User: The target is a YCII-related domain-containing protein from Actinomycetes, possibly just one domain of it. The site is a helical stretch and the strands beside it, and the binder is a nanobody.

Target sequence: MFIVLLKYSAPLEQIDYALPDHRAWVEKQYERGLFLASGRQVPRVGGVIITRPMPRGKLEALLATDPWAEQKLVKYEICEFEATRTAPELMKLNEAVLQG

Starting nanobody: QVQLQESGGGLVQPGGSLRLSCAASGFTVGSSQMSWVRQAPGEGREWVSTIEPNTPTTYYADSVEGRFTIARDNVKNTLYLLMDSLKSDDTAVYYCARIDGKDRLFITFYWGQGTQVTVSS

The predicted pose of the binder on its target:
Amino acid sequence: MFIVLLKYSAPLEQIDYALPDHRAWVEKQYERGLFLASGRQVPRVGGVIITRPMPRGKLEALLATDPWAEQKLVKYEICEFEATRTAPELMKLNEAVLQG
Amino acid sequence: QVQLQESGGGLVQPGGSLRLSCAASGFTVGSSQMSWVRQAPGEGREWVSTIEPNTPTTYYADSVEGRFTIARDNVKNTLYLLMDSLKSDDTAVYYCARIDGKDRLFITFYWGQGTQVTVSS
Repeated sequence: MFIVLLKYSAPLEQIDYALPDHRAWVEKQYERGLFLASGRQVPRVGGVIITRPMPRGKLEALLATDPWAEQKLVKYEICEFEATRTAPELMKLNEAVLQG
Repeated sequence: QVQLQESGGGLVQPGGSLRLSCAASGFTVGSSQMSWVRQAPGEGREWVSTIEPNTPTTYYADSVEGRFTIARDNVKNTLYLLMDSLKSDDTAVYYCARIDGKDRLFITFYWGQGTQVTVSS
């Protein structure tokens, strides 16, 4: 699984101008079953995305198609972890239980 | 200094085949993460395929899996996308991409100029 931190590297006005396109891009990844949760950081200095397990190279290629990446409005930090413990309602994400 | 130059696009009938090429300079294709990305008219960019550095490991978008093959030629320093069973939905500008993730805090994307693929009945 991955935690992706999006760090704003442009003024909020430019971030907000491209926000509708970014949201459409995020929705497509939810529809494909790739994103689990996402939201705005508090305080508002960026965003957070939590993804399903996938090859890191695939995740990086998907991020290249983000309208915010295309416009160079954000920088990405990617943290990979193996979800070996989960809350009961998230058991299907437990990689120790999944034989993937 | 890093340069990517796509070619091999064109007009093709549904069910047809094409081979796209991406000539690279300023870096080694075989040791880089390479991808194909496409953009249909009036739409955002869509990931198509990725090949991992130093291994034959490949990944495909669901929409192209079983029809497209990503490959590289390390002698020619060239990336390929072999496209079979083409559909009208495959009509797009296709971009070759290098993704440089040297630091977990920083990812750099490099794109070529693109090559047009048009699938028309």

How do the two meet?

Model: The structures and binding outcomes here are all computed predictions, not measurements. Numbering runs sequentially along each chain, without an antibody scheme. The binder's framework residues V37, R45, W47 and W111 cover the target's helical face from K58 to E70, while CDR3 reaches across to the target strand from K75 to I78. Each mutant is built on and compared with the baseline, the best design so far.

User: In CDR3, R104 only grazes target R56, Y76, E77 and I78. Does R104V make a better or a worse binder?

Model: A worse one, by prediction, so R104 stays. The valine cannot be placed reliably in the model, and the contacts leave the loss unexplained.

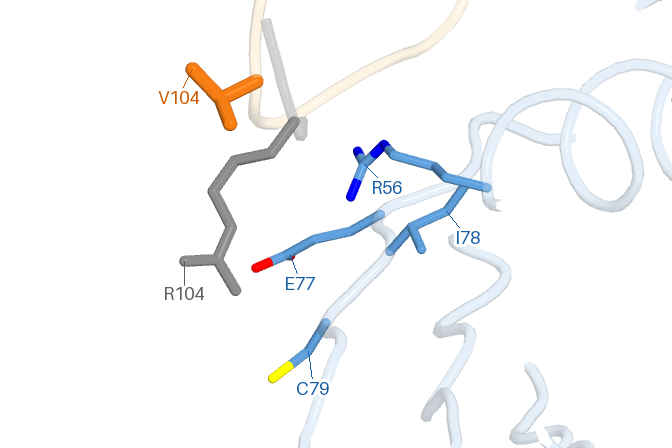
R104V near target R56, E77, I78 and C79, with the old side chain gray, the new one orange and target residues blue. These views use one predicted model apiece and draw its polar contacts as dashes; the text follows the consensus of the predictions, so the two can differ.

User: I107, also in CDR3, rests against target I78. Tell me whether I107L affects binding.

Model: It seems to: predicted binding improves greatly, and this mutant becomes the baseline. L107 nestles among target E60, L63, Y76 and I78 and forms a backbone-to-backbone hydrogen bond with Y76. Binder F106 also gains contact with target K7. Leucine branches farther from the backbone than isoleucine, which probably lets it fit between helix and strand while the main chains pair.

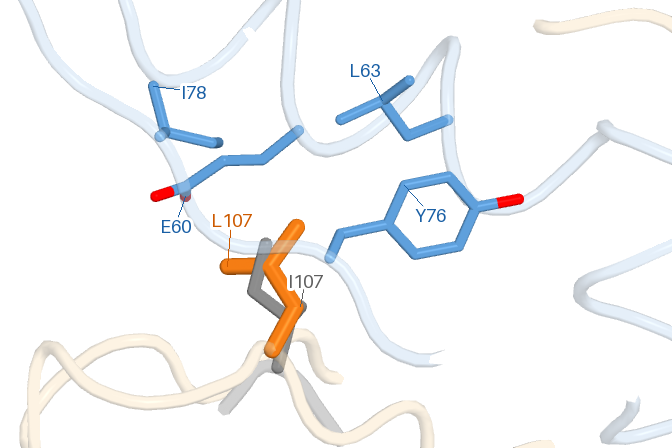
I107L among target E60, L63, Y76 and I78.

User: L105 in CDR3 just brushes target Y76 and E77. L105P: good idea or bad idea?

Model: Neither, really. Predicted binding holds steady, and the baseline keeps L105. Proline lies against target E77, and the loop apparently accommodates its rigid ring.

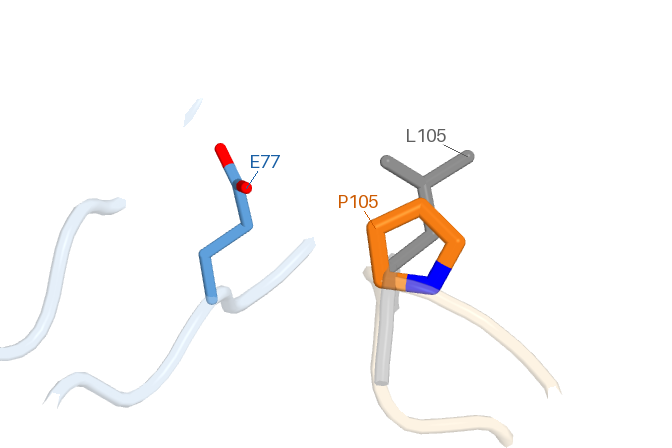
L105P beside target E77.

User: Its neighbour F106 lies against target K7, K75 and E77. Tag F106I as better, worse or a tie.

Model: Worse in the prediction, so F106 stays. Isoleucine only skims target Y76 and E77, although binder L105 gains a backbone hydrogen bond with target I78. A flat ring probably covers the carbon stems of those charged side chains better than a short, branched group can.

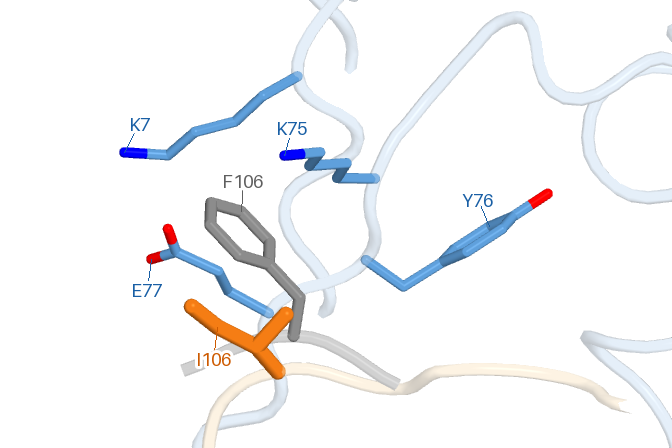
F106I with target K7, K75, Y76 and E77.

User: Back to L105 and its faint contact with target Y76 and E77. Does L105S make the nanobody bind better?

Model: No, computed binding stays about the same, and the baseline is unchanged. Serine touches the same residues just as lightly, while binder L107 loses contact with target L63. Since a small polar residue does as well as leucine or proline, this side chain probably contributes little.

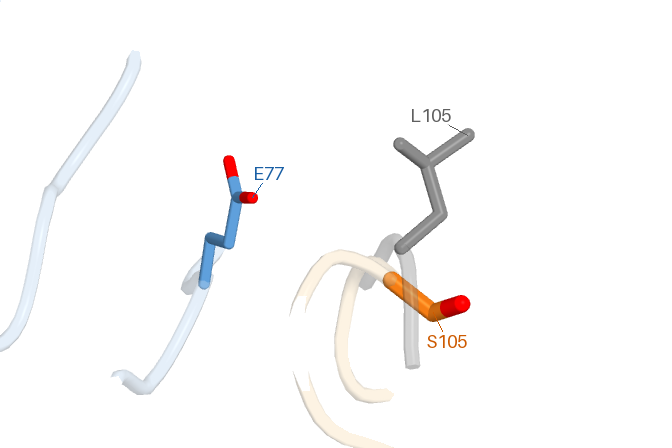
L105S beside target E77.

User: K102 in CDR3 has no consistent contact with the target. Is K102R a neutral edit?

Model: No, it is predicted to be beneficial, and it joins the baseline. R102 forms a salt bridge with target E60, despite lying near the positive charge of target R56. Binder E52 gains a hydrogen bond to the backbone of target G57, while binder Q33 loses its packing there. Arginine's longer reach and broad charged tip likely engage the glutamate more readily than lysine does.

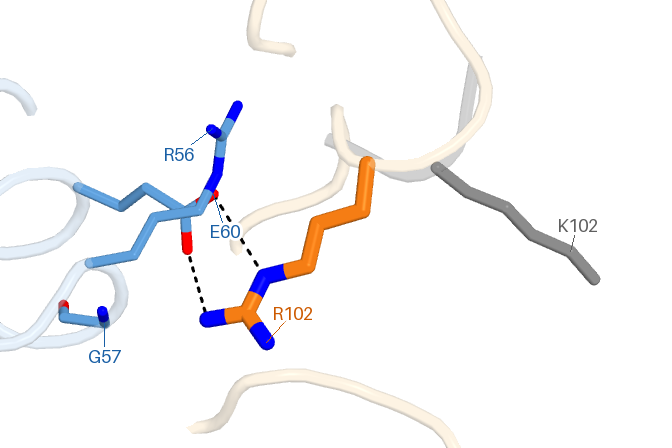
K102R with target R56, G57 and E60.

User: F106 now leans on target K75 and E77. Would you judge F106R a better or a worse binder?

Model: A far worse binder, as modelled, so the edit is dropped. R106 makes only glancing contact with target Y76. Binder T50 and E52 lose their contacts with target G57, though binder Q33 packs there again. Arginine might seem a partner for target E77, but no salt bridge appears, perhaps because the nearby target lysines repel it.

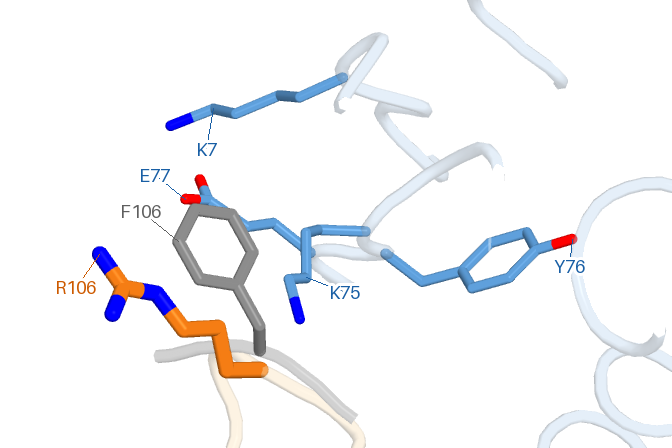
F106R with target K7, K75, Y76 and E77.

User: Q33 in CDR1 hydrogen-bonds to the backbone of target G57, and L105 now rests on target E77. Do Q33L and L105P together affect binding?

Model: They seem to: predicted binding improves, and both enter the baseline. L33 sits against target G57 and E60, while P105 only brushes target Y76 and E77. Binder Y59 adds contacts with target G57 and K58, and binder T50 shifts from target G57 to A61. Nonpolar packing along the helix may be worth more than the lost hydrogen bond. The earlier tie for L105P points toward Q33L, but that edit is not tested alone.

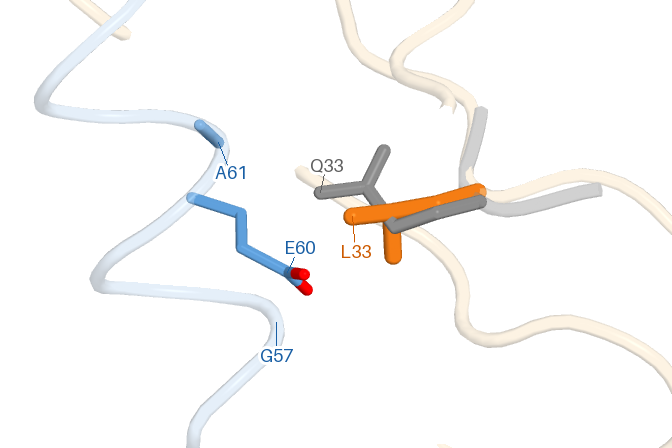
Q33L with target G57, E60 and A61.

User: L107 contacts target E60, L63, Y76 and I78 and pairs with the Y76 backbone. Is the reversal L107I a good idea or a bad one?

Model: A bad idea; modelled binding drops, and L107 stays. Isoleucine keeps the hydrogen bond and the strand contacts but loses target E60 and L63. This suggests that reaching the helix is part of leucine's advantage.

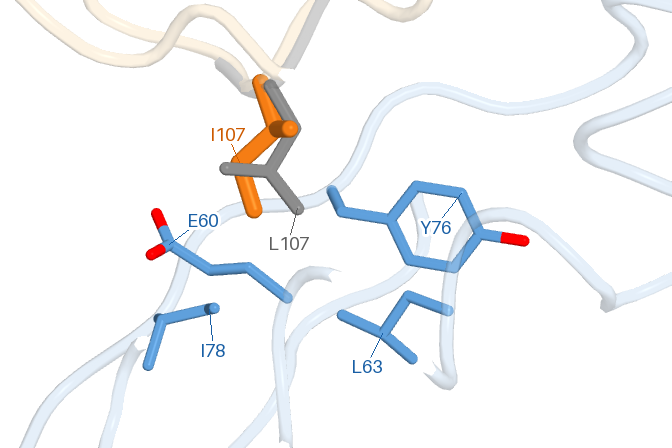
L107I among target E60, L63, Y76 and I78.

User: Take the same leucine, spanning the target's helix and strand. Is L107W better, worse or a tie?

Model: Worse by a large predicted margin, so the baseline stands. Tryptophan keeps leucine's partners and backbone bond. Binder F109 gains a backbone hydrogen bond to target K72, while binder E52 loses its bond to target G57. These contacts hardly explain so large a drop, though the bulky ring may strain a space that suits leucine.

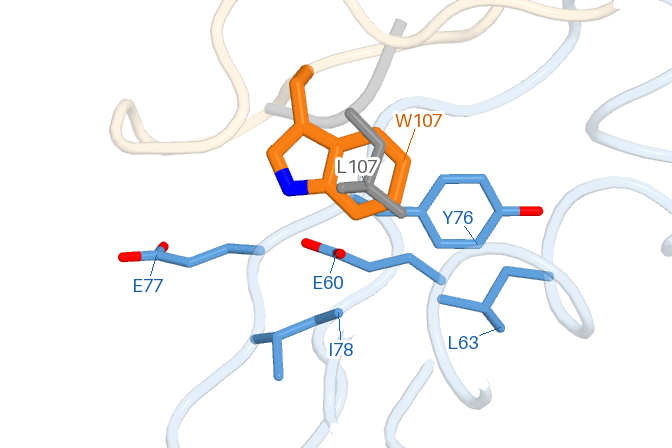
L107W among target E60, L63, Y76, E77 and I78.

User: S35 in CDR1 scarcely reaches target A61. Does S35Q improve binding?

Model: No, it is expected to bind worse, and S35 is kept. Glutamine does press against target A61, so more contact is not always a gain. A longer polar side chain may crowd the helix or be buried without a hydrogen-bond partner.

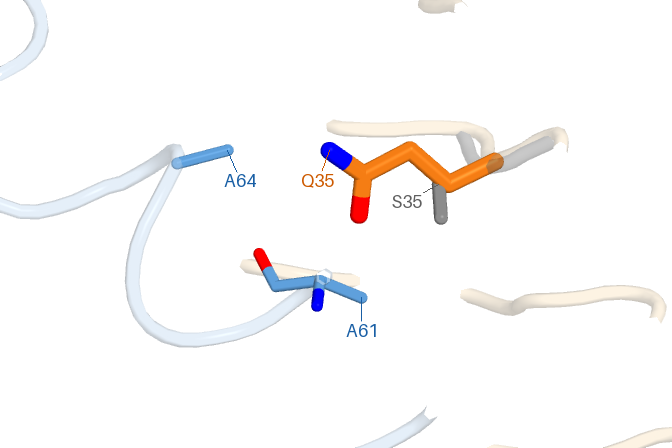
S35Q near target A61 and A64.

User: In CDR3, F109 covers target L63, A64, A69 and Y76, next to L107 on target E60, L63, Y76 and I78. Is L107I with F109I neutral?

Model: No, the pair is predicted to be severely detrimental, and neither edit is kept. I107 retains its packing partners but loses the backbone bond, and I109 reaches only target A64. Binder R45 loses target T65, and binder E52 and Y59 lose target G57. The drop exceeds that of L107I alone, suggesting that the phenylalanine ring is needed to span this hydrophobic patch.

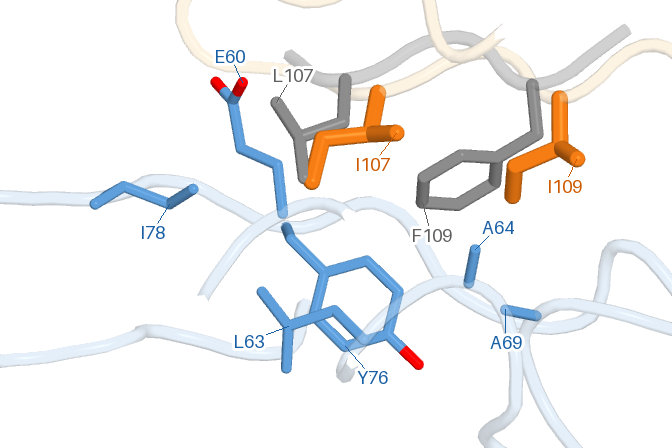
L107I and F109I with target E60, L63, A64, A69, Y76 and I78.

User: F106 still lies across target K75 and E77. Does F106Y give a better or a worse binder?

Model: Neither; it stays comparable in the prediction, and the baseline keeps F106. Tyrosine contacts the same residues. Set beside isoleucine and arginine, it suggests that the aromatic ring matters and the hydroxyl adds little.

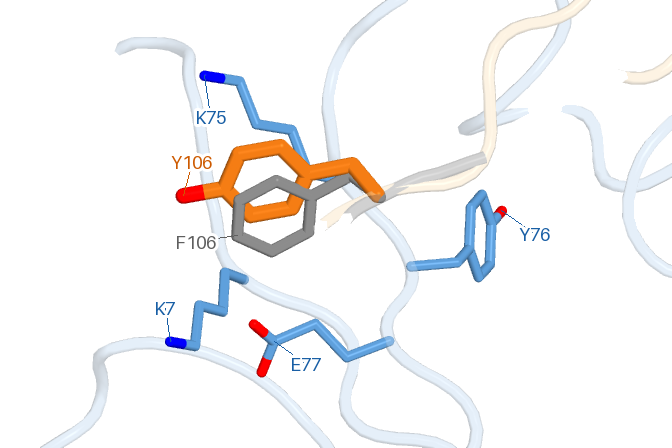
F106Y with target K7, K75, Y76 and E77.

User: R102 lies against target E60 and forms a salt bridge with it, close to target R56. Tell me whether R102K affects binding.

Model: It seems to: computed binding weakens, so R102 stays. Lysine makes no lasting contact, binder E52 and Y59 lose target G57, and binder L107 loses target L63. The arginine's salt bridge may therefore help seat the surrounding interface too.

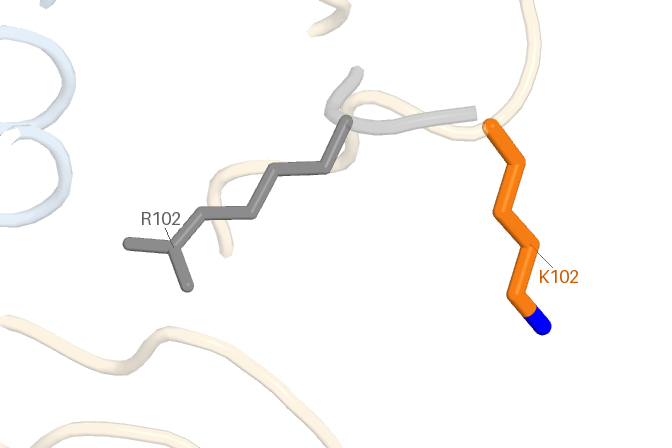
R102K, with the old binder laid onto the new pose and no target residue close enough to draw.

User: S31 in CDR1 has no regular partner on the target. S31N: good idea or bad idea?

Model: Neither. Modelled binding holds steady, and the baseline keeps S31. Asparagine finds no partner either, probably because this position lies outside the interface.

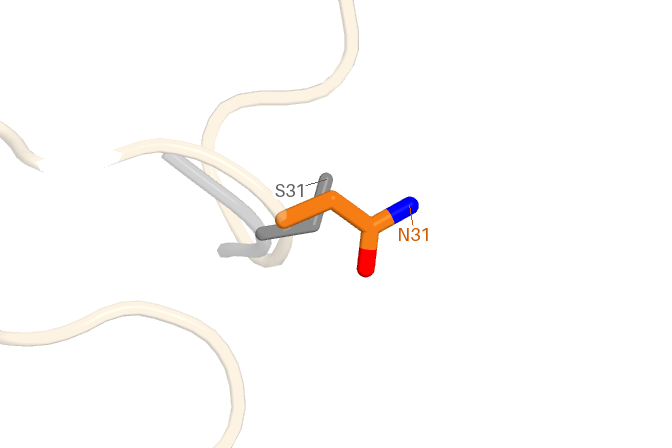
S31N, with no target residue close enough to draw.

User: Y59 in CDR2 rests on target P55, G57 and K58. How would you tag Y59S: better, worse or tie?

Model: A predicted tie, so Y59 remains. Serine only skims target P55 and K58. Binder T50 moves from target A61 to G57, and binder R102 settles against target R56. Those shifts may compensate, or the tyrosine's contacts may simply be worth little.

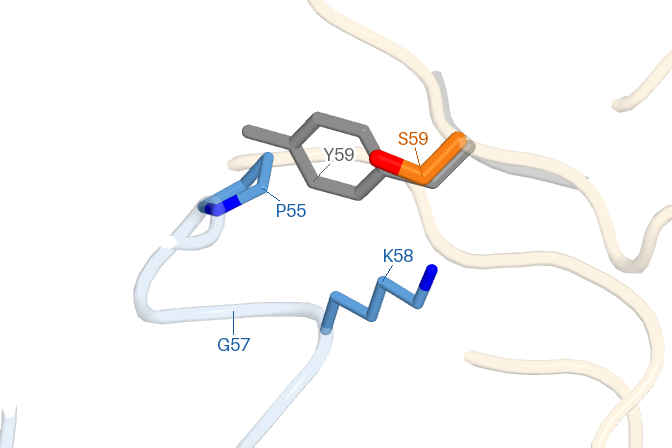
Y59S with target P55, G57 and K58.

User: T50 in CDR2 sits against target A61. Does T50W make the nanobody bind better?

Model: No, predicted binding is far worse, and T50 stays. Tryptophan contacts target G57, K58 and A61, and binder W111 gains target A69 and E70. However, binder L33 and E52 lose target G57, and binder V37 loses target T65. The large ring probably acts as a wedge that shifts the nanobody on the helix.

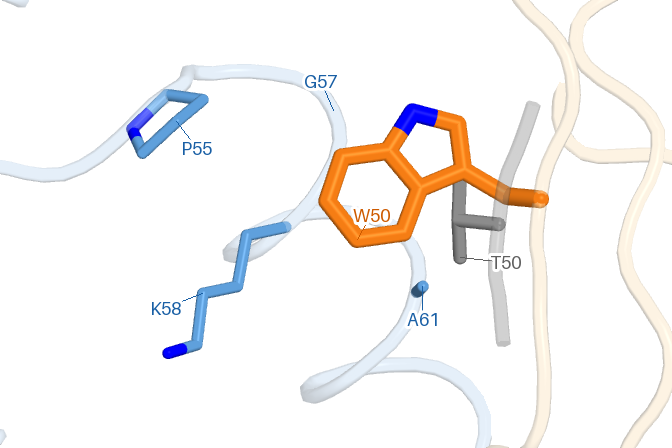
T50W with target P55, G57, K58 and A61.

User: E52 in CDR2 hydrogen-bonds to the backbone of target G57. Is E52L neutral for binding?

Model: No, it is strongly detrimental in the prediction, so E52 is kept. Leucine hardly meets target G57, binder W47 loses target A61, and binder Y59 loses target G57 and K58. Glutamate can accept a hydrogen bond from an exposed backbone NH near the start of a helix, an anchor that leucine cannot supply and that likely steadies nearby contacts.

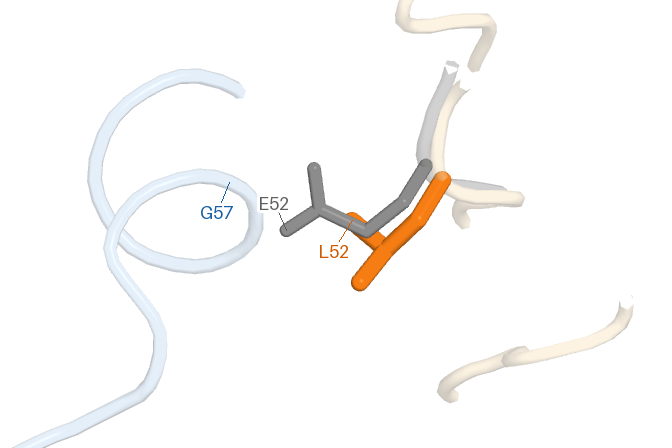
E52L beside target G57.

User: Which design ranks best overall?

Model: The mutant carrying Q33L, K102R, L105P and I107L. It is predicted to bind far better than the start, with moderate confidence in the modelled interface.

Its sequence: QVQLQESGGGLVQPGGSLRLSCAASGFTVGSSLMSWVRQAPGEGREWVSTIEPNTPTTYYADSVEGRFTIARDNVKNTLYLLMDSLKSDDTAVYYCARIDGRDRPFLTFYWGQGTQVTVSS

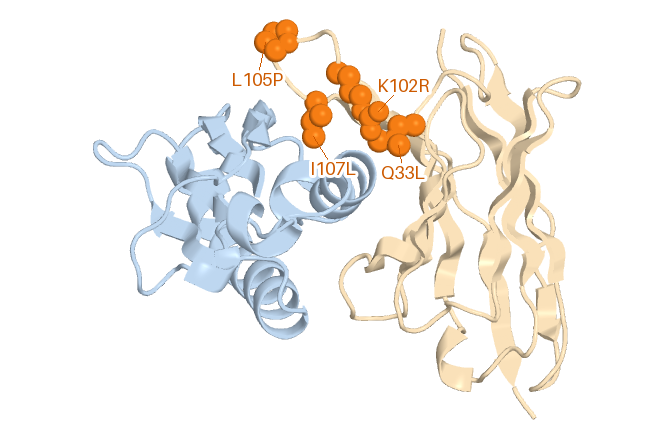
The whole final complex, with the target pale blue, the binder pale orange and the side chains that differ from the start as orange spheres.

User: What does this target want from a binder?

Model: The predictions favor a CDR3 that bridges the target's helix and strand. That means leucine at binder position 107, with its backbone paired to target Y76, and probably phenylalanine at 109 over target L63, A64 and A69. They also favor an aromatic ring at 106 across target K75 and E77, arginine at 102 for target E60, and arginine over valine at 104, for unclear reasons.

Along the helix, they favor glutamate at binder position 52 for the target G57 backbone, probably leucine at 33, and small side chains at 35 and 50, facing target A61. Binder positions 31, 59 and 105 tolerate the edits tried. The things to avoid are extra bulk at 35, 50 or 107, isoleucine at 107, loss of the rings at 106 or 109, and a nonpolar replacement for E52.